The target is putative prefoldin subunit 6 from leotiomyceta.

Target sequence: MEKTQQINNLSEDYQTIQRDLQSTIQSRQQLESQLQENKEIQREFANLANDANIYKMVGPVLLKQEKSEAVVAVDARVEFINNEIKKVEDKIKELSSKSEAIRVQIPA

Starting nanobody, numbered sequentially along the chain: EVQLVESGGGLVQAGGSLRLSCAASGSPVSSYTMGWYRQAPGKQRVVVASIKIDGSTNYSNSVKGRFTISRDNAKNTVYLQMNSLKPEDTAVYYCWLLLKLGYGYWGQGTQVTVSS

Co-folded model of the target and the binder:
Amino acid sequence: MEKTQQINNLSEDYQTIQRDLQSTIQSRQQLESQLQENKEIQREFANLANDANIYKMVGPVLLKQEKSEAVVAVDARVEFINNEIKKVEDKIKELSSKSEAIRVQIPA
Amino acid sequence: EVQLVESGGGLVQAGGSLRLSCAASGSPVSSYTMGWYRQAPGKQRVVVASIKIDGSTNYSNSVKGRFTISRDNAKNTVYLQMNSLKPEDTAVYYCWLLLKLGYGYWGQGTQVTVSS
Repeated sequence: MEKTQQINNLSEDYQTIQRDLQSTIQSRQQLESQLQENKEIQREFANLANDANIYKMVGPVLLKQEKSEAVVAVDARVEFINNEIKKVEDKIKELSSKSEAIRVQIPA
Repeated sequence: EVQLVESGGGLVQAGGSLRLSCAASGSPVSSYTMGWYRQAPGKQRVVVASIKIDGSTNYSNSVKGRFTISRDNAKNTVYLQMNSLKPEDTAVYYCWLLLKLGYGYWGQGTQVTVSS
């Protein structure tokens, strides 16, 4: 009875970690997609003349943007997203290690 | 370098027609959602028409049935055919190009004046 309950507890922990791992992997995919969109904007801005008429859509309204301000904002987002990806990758490594440690304790 | 240059504006009588052109350089018009805004004196820019990468179009209710947006990839140009013009259509018309994340840009505009 005690050994059966210990195995059930390990199985529940494993399943919880697997769900967290999958959720964290999905978060990484979303961050990677956001990163690529921001990098695409960086490339487009690099091709614009200094006097180009840039806008930012906010709801239904187009707001004129100064090129220098838009570039700074996008560069900052790229840096932020890169840092978030590193945190998420570290979490994936942590969860993967915990998952393996539990898995080897469960009888096949 | 990407630039948008509008042309074809002018003075026209009510009921008449104009064709606006937006010549793009630096990137193919087929790679972007593009469109037209207009700004009447003292008013905000208002969406008039758009054409997506797949060629599908959208129009504001005020111009539906009278205006047609089209794209000529060989000339790298987007057009706005304006028929049955009304004095209320008087505005500066801007060609715009949509980028990701809500960014975009527009040209210098072309004046359309419709007399009664």

All the structures and binding outcomes described here are computed, and none has been measured.

## Step 1: L97F, Y103G and Y105F

All three swaps fall in the binder's CDR3 loop. The backbone of Leu97 hydrogen-bonds to target Tyr55, Tyr103 lies against target Ile41, Phe45, Lys56 and Val74, and Tyr105 touches target Leu48 and Ile54.

The variant ranks lower than the starting design, which remains the parent sequence, and it cannot be placed reliably on the target. Removing the ring at 103 plausibly empties a hydrophobic patch, but the swaps are not tested separately.

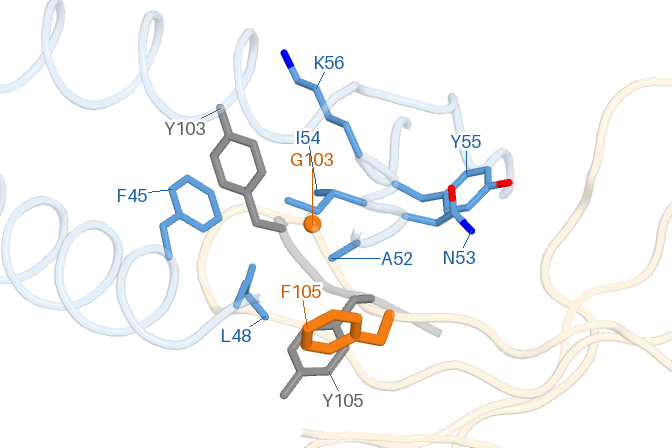
Y103G and Y105F near target Phe45, Leu48, Ile54 and Lys56, with old side chains gray, new ones orange and target residues blue. Here and below, any dashes link polar atoms that lie close in one sampled model; the text follows the consensus of the predictions, so the two can differ.

## Step 2: L99H

Leu99, in the binder's CDR3, rests against target Ile41 and Glu44. With histidine there, predicted binding is weaker. No dependable bound structure emerges, though a reasonable inference is that a rigid, polar ring suits the surface around target Ile41 less well than an aliphatic chain.

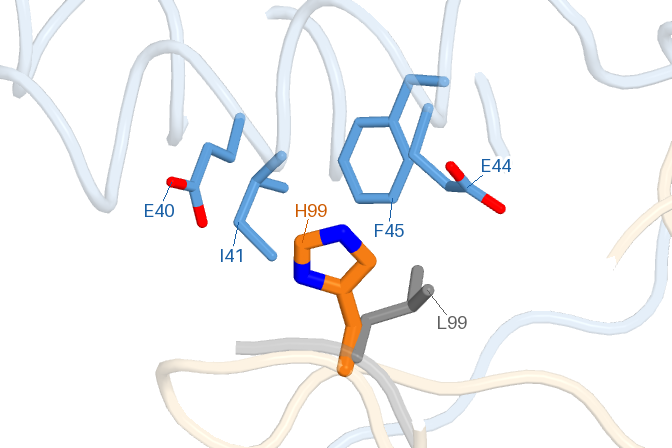
L99H beside target Ile41, Glu44 and Phe45.

## Step 3: K100V, L101I and Y105N

In the parent's CDR3, Lys100 touches target Glu40 and Ile41, Leu101 meets target Glu37 and Asn38, and Tyr105 covers target Leu48 and Ile54.

Together the swaps give a poorer predicted binder whose placement is uncertain. Asparagine may be too small and polar to replace the ring, and the β-branched valine and isoleucine may constrain the loop.

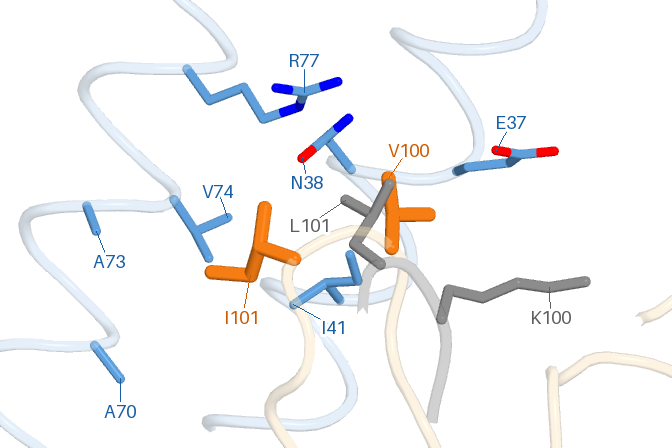
L101I and K100V with target Glu37, Asn38, Ile41 and Val74.

## Step 4: Y32Q, L99V and Y103F

Tyr32, in the binder's CDR1, leans on target Glu44 and hydrogen-bonds to it. Binder Leu99 and Tyr103 both touch the same target helix at Ile41.

This combination is expected to reduce affinity. Its contacts cannot be assigned with confidence. Each swap makes a side chain smaller, so lost packing or hydrogen bonding is a possible cause.

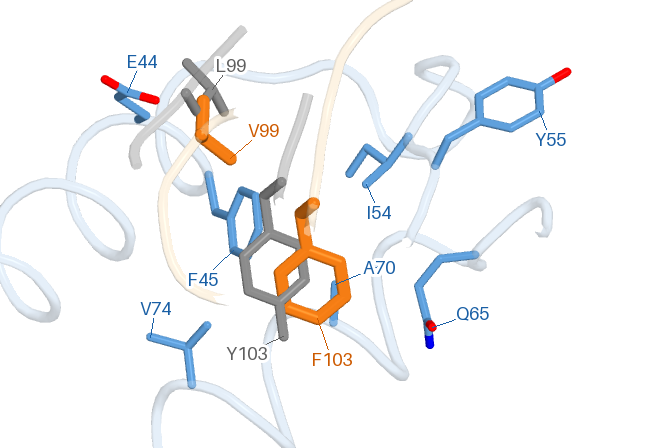
Y103F and L99V among target Glu44, Phe45, Ile54 and Val74.

## Step 5: K100R

Binder Lys100, which lies along target Glu40 and Ile41, becomes arginine and keeps its positive charge. The design ranks lower. There is no trustworthy complex to explain why, but the result suggests that charge alone does not define what fits here.

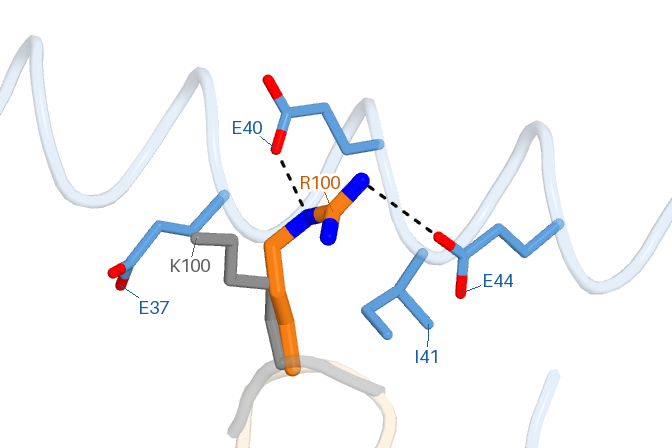
K100R near target Glu37, Glu40 and Ile41.

## Step 6: L101I

This swap moves the branch point of binder Leu101, a neighbor of target Glu37 and Asn38. Predicted binding is about the same, and the parent sequence stays.

Ile101 touches target Ile41 and makes a backbone hydrogen bond to target Lys56, while binder Tyr103 loses its own contact with Ile41. The gains and losses appear to cancel.

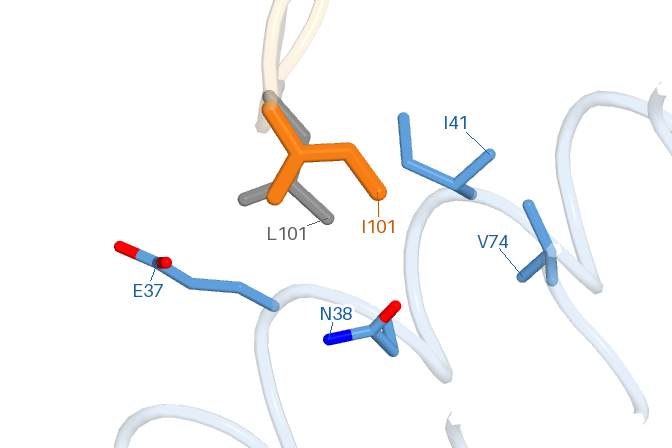
L101I with target Glu37, Asn38 and Ile41.

## Step 7: Y103K

Lysine replaces binder Tyr103, whose ring sits among target Ile41, Phe45, Lys56 and Val74. The result is a poorer predicted binder, with no well-defined position on the target. A flexible, charged chain is probably ill suited to this largely hydrophobic site, particularly beside the target's own lysine.

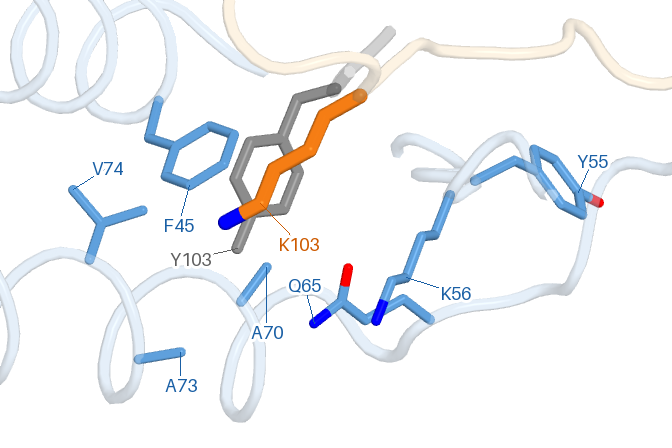
Y103K among target Phe45, Lys56 and Val74.

## Step 8: L97N

Leu97, at the start of the binder's CDR3, engages target Tyr55 only through a backbone hydrogen bond. Swapping it for asparagine is expected to enhance affinity, and L97N joins the parent sequence.

Asn97 makes the same bond and adds nothing new, so the contacts do not explain the gain. An effect on the loop's own shape is possible.

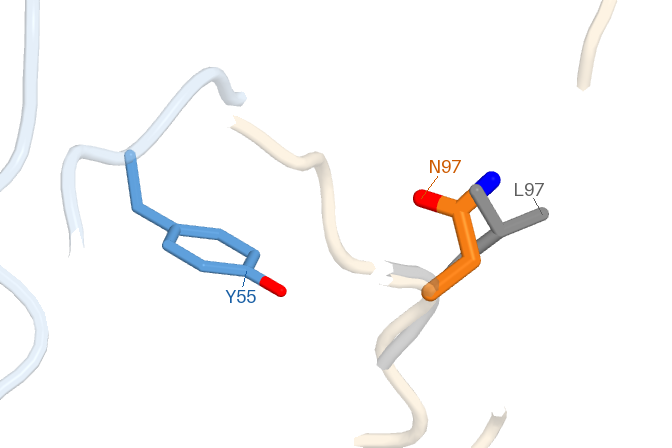
L97N beside target Tyr55.

## Step 9: Y103F

Here binder Tyr103 loses only its hydroxyl, keeping the ring that meets target Ile41, Phe45, Lys56 and Val74. The variant ranks about level with the parent and is not adopted. Phe103 touches the same residues, which suggests that the ring does the work and the hydroxyl adds little.

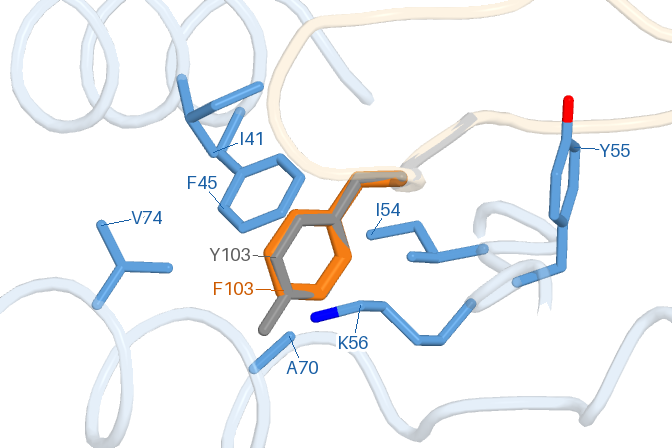
Y103F with target Ile41, Phe45, Lys56 and Val74.

## Step 10: Y103W

The same binder tyrosine, set between the target's helices and its strand residue Lys56, now becomes tryptophan. Predicted binding is stronger, and the swap is carried forward.

Trp103 keeps the tyrosine's partners and also reaches target Ile54, Gln65 and Ala70. With lysine unfavorable and phenylalanine neutral, the likely reading is that this pocket prefers an aromatic side chain and that the larger indole fills it more completely.

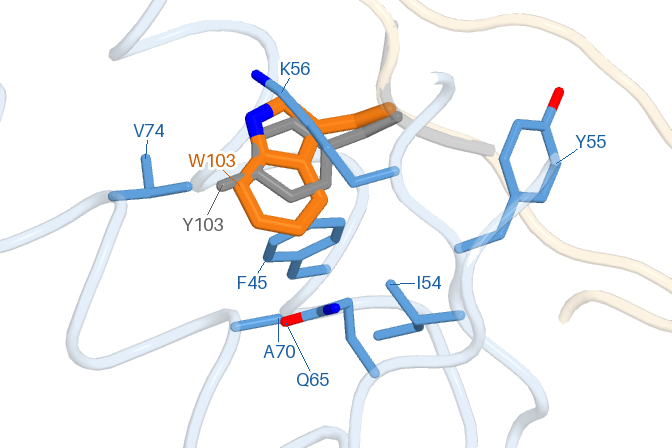
Y103W among target Phe45, Ile54, Gln65 and Ala70.

## Step 11: L99M

Binder Leu99, in contact with target Ile41 and Glu44, becomes the unbranched methionine. Predicted affinity is essentially unchanged, so the parent keeps leucine.

Met99 still touches target Glu44 but trades Ile41 for Phe45. Binder Leu101 shifts from target Asn38 to Ile41, and binder Trp96 meets target Met57. The packing seems to be redistributed without net benefit.

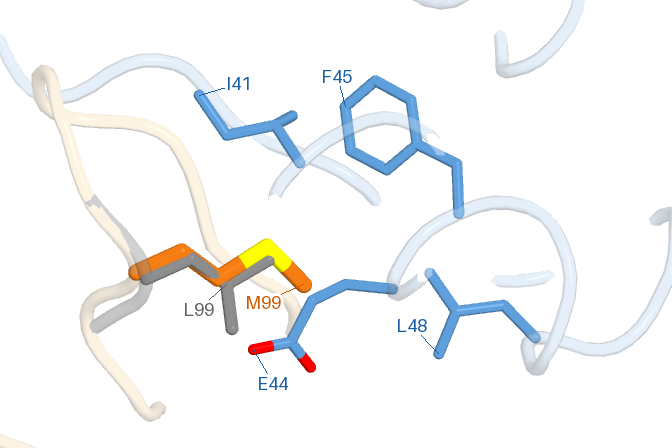
L99M beside target Ile41, Glu44 and Phe45.

## Step 12: K52T, L99M and L101Y

Lys52, in the binder's CDR2, has no consistent contact with the target. Binder Leu99 touches target Ile41 and Glu44, while Leu101 lies against target Glu37 and Asn38 and bonds through its backbone to target Lys56. The variant ranks higher, and all three swaps enter the parent sequence.

Tyr101 stays against target Glu37 and Asn38 and now hydrogen-bonds to Glu37, though the bond to Lys56 is gone. Met99 spans target Ile41, Glu44 and Phe45, and Thr52 finds no steady partner. Binder Ser27 and Tyr105 gain hydrogen bonds to target Glu44, while binder Lys100 leaves target Glu40. Better hydrogen bonding along this acidic helix may explain the gain, but no single swap can take the credit.

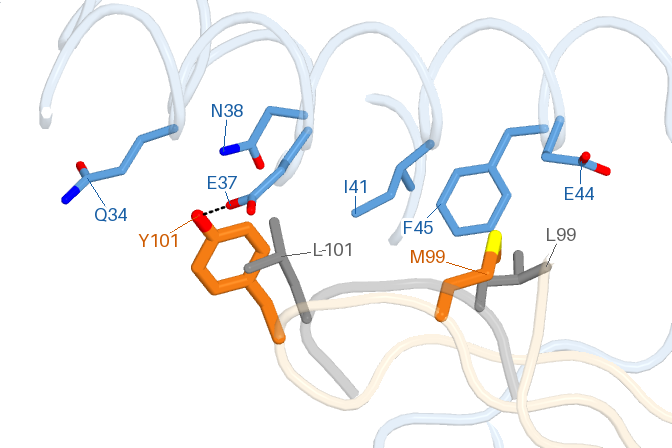
L101Y and L99M along target Glu37, Asn38, Ile41, Glu44 and Phe45.

## Step 13: S31R

Ser31, in the binder's CDR1, makes no lasting contact with the target. With arginine in its place, the design ranks about the same, and the parent stays.

Arg31 forms salt bridges with target Glu40 and Glu44. Binder Arg45 gains a hydrogen bond to the backbone of target Leu62, while binder Glu1 loses its bond to that of target Ala49. The salt bridges may only repay the cost of stripping water from the charges.

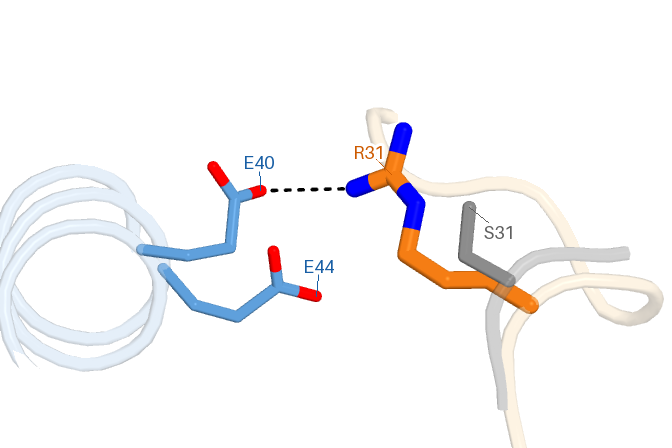
S31R with target Glu40 and Glu44.

## Step 14: N97S

Binder Asn97, whose backbone bonds to target Tyr55, is shortened to serine. Predicted binding is weaker.

The backbone bond survives and binder Trp96 reaches target Met57, but binder Tyr105 loses its hydrogen bond to target Glu44. Position 97 may therefore act indirectly, through the loop's geometry. Asparagine outranks both leucine and serine, so polarity alone seems insufficient.

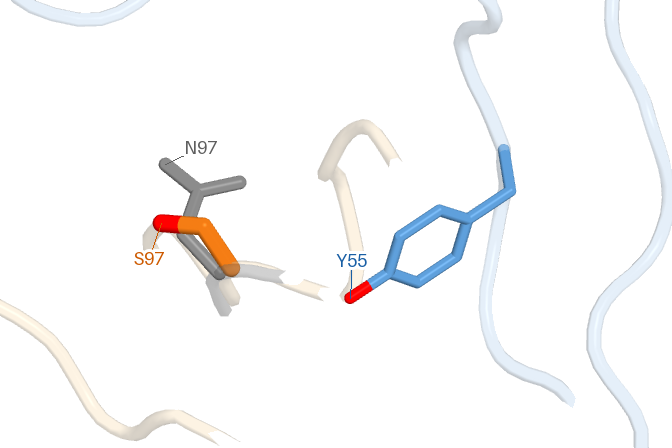
N97S beside target Tyr55.

## Step 15: S27N, Y101F and Y105F

Each swap replaces a hydroxyl-bearing binder residue. Ser27 in CDR1 and Tyr105 hydrogen-bond to target Glu44, and Tyr101 does so to target Glu37. This variant is a poorer predicted binder.

Asn27 only grazes target Glu44. Phe101 adds contact with target Ile41 and a backbone bond to Lys56, and Phe105 touches target Ile54 as well as Leu48. The extra packing apparently fails to replace the lost bonds to the glutamates, although each swap's share is unknown.

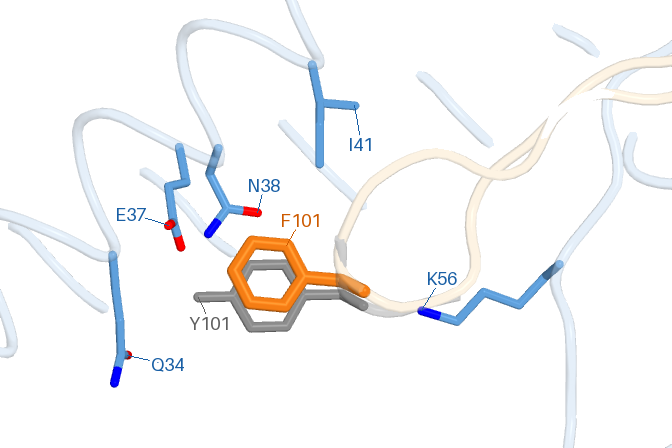
Y101F near target Glu37, Asn38, Ile41 and Lys56.

## Step 16: L98T

Leu98, in the binder's CDR3, rests against target Met57. A threonine here is expected to reduce affinity.

Thr98 hydrogen-bonds to target Tyr55 but gives up Met57, which binder Trp96 now touches. Binder Tyr32 also loses its packing against target Glu44. The new polar bond seems to be worth less than the hydrophobic contact it replaces.

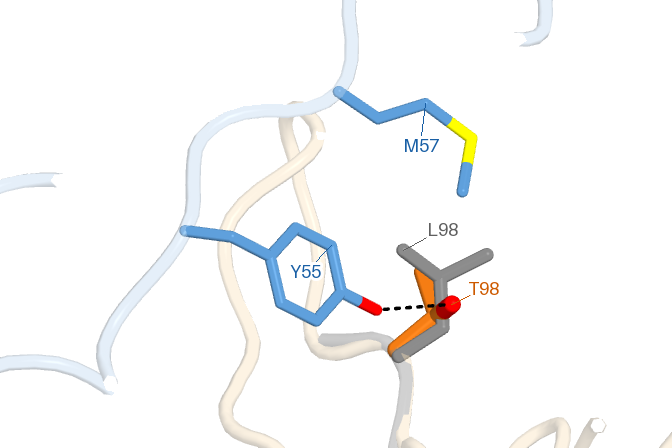
L98T with target Tyr55 and Met57.

## Step 17: S27G, L98F and G102I

Binder Ser27 hydrogen-bonds to target Glu44. Binder Leu98 touches target Met57, and Gly102 pairs with that methionine backbone to backbone.

The design ranks far lower, and its bound arrangement is unresolved. A bulky isoleucine in place of glycine could disrupt the backbone pairing, but crowding by Phe98 or loss of the serine hydroxyl could also contribute.

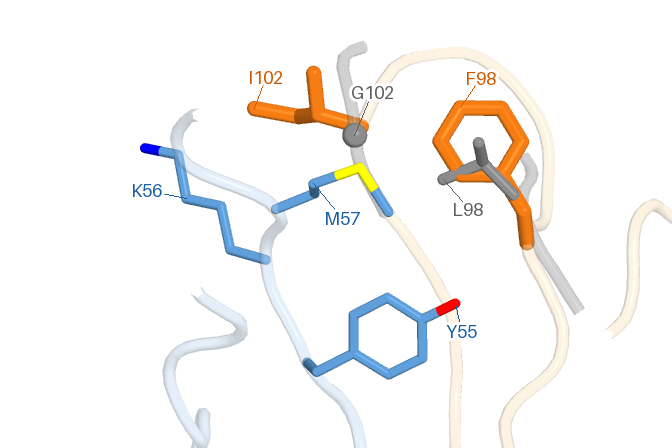
G102I and L98F beside target Tyr55, Lys56 and Met57.

## Step 18: Y32H

Histidine replaces binder Tyr32, which both lies against target Glu44 and hydrogen-bonds to it. Predicted binding hardly changes, and the parent keeps tyrosine. His32 retains the hydrogen bond without the packing, suggesting that the polar interaction may be the more useful part.

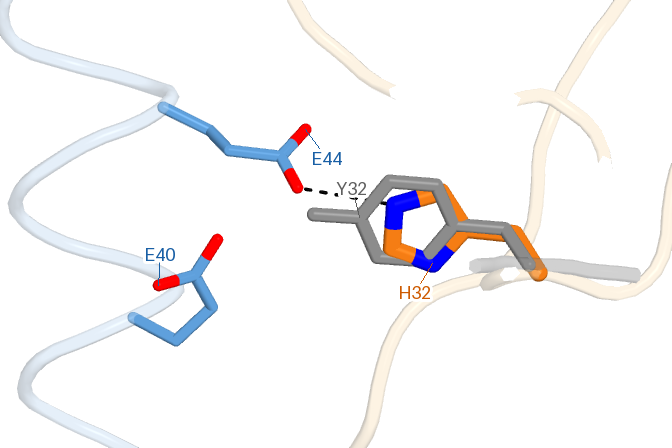
Y32H near target Glu40 and Glu44.

## The resulting design and the target's preferences

The best design overall is the parent sequence established in step 12: EVQLVESGGGLVQAGGSLRLSCAASGSPVSSYTMGWYRQAPGKQRVVVASITIDGSTNYSNSVKGRFTISRDNAKNTVYLQMNSLKPEDTAVYYCWNLMKYGWGYWGQGTQVTVSS

It carries K52T, L97N, L99M, L101Y and Y103W and ranks far higher than the starting nanobody. Its interface is predicted with moderate confidence.

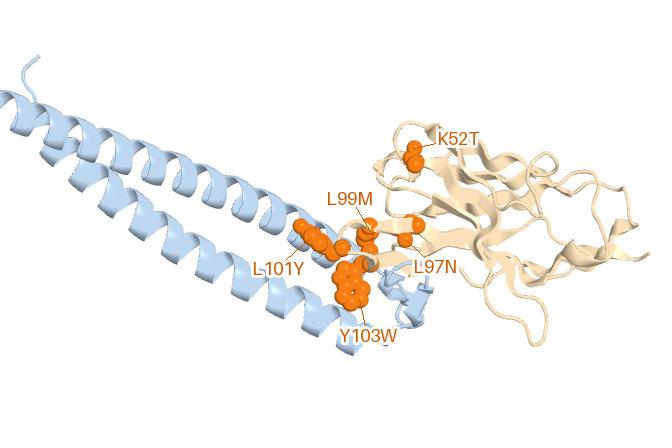
The whole final complex, with the target pale blue, the binder pale orange and side chains that differ from the start as orange spheres.

The predictions favor a binder whose CDR3 runs alongside the target's strand. Binder Gly102, Gly104 and framework Trp106 pair backbone to backbone with target Met57, Tyr55 and Asn53, respectively. Beside this pairing, binder position 103 does best with a large aromatic, tryptophan, in the pocket around target Ile41, Phe45, Ile54 and Val74. Hydrophobic chains suit nearby binder positions, with leucine at 98 and leucine or methionine at 99. Asparagine is preferred at 97, for reasons the contacts leave open.

Along the target's acidic helix, the predictions favor hydrogen-bond donors: binder Tyr101 for target Glu37, and binder Ser27, Tyr105 and tyrosine or histidine at 32 for target Glu44. Added salt bridges from binder position 31 bring no clear predicted gain.

The binder residues to avoid, judging from single swaps, are serine at 97, threonine at 98, histidine at 99, arginine at 100 and lysine at 103. Removing the hydroxyls that face the glutamates and adding bulk at 98 and 102 are also disfavored, though that evidence comes only from combined swaps.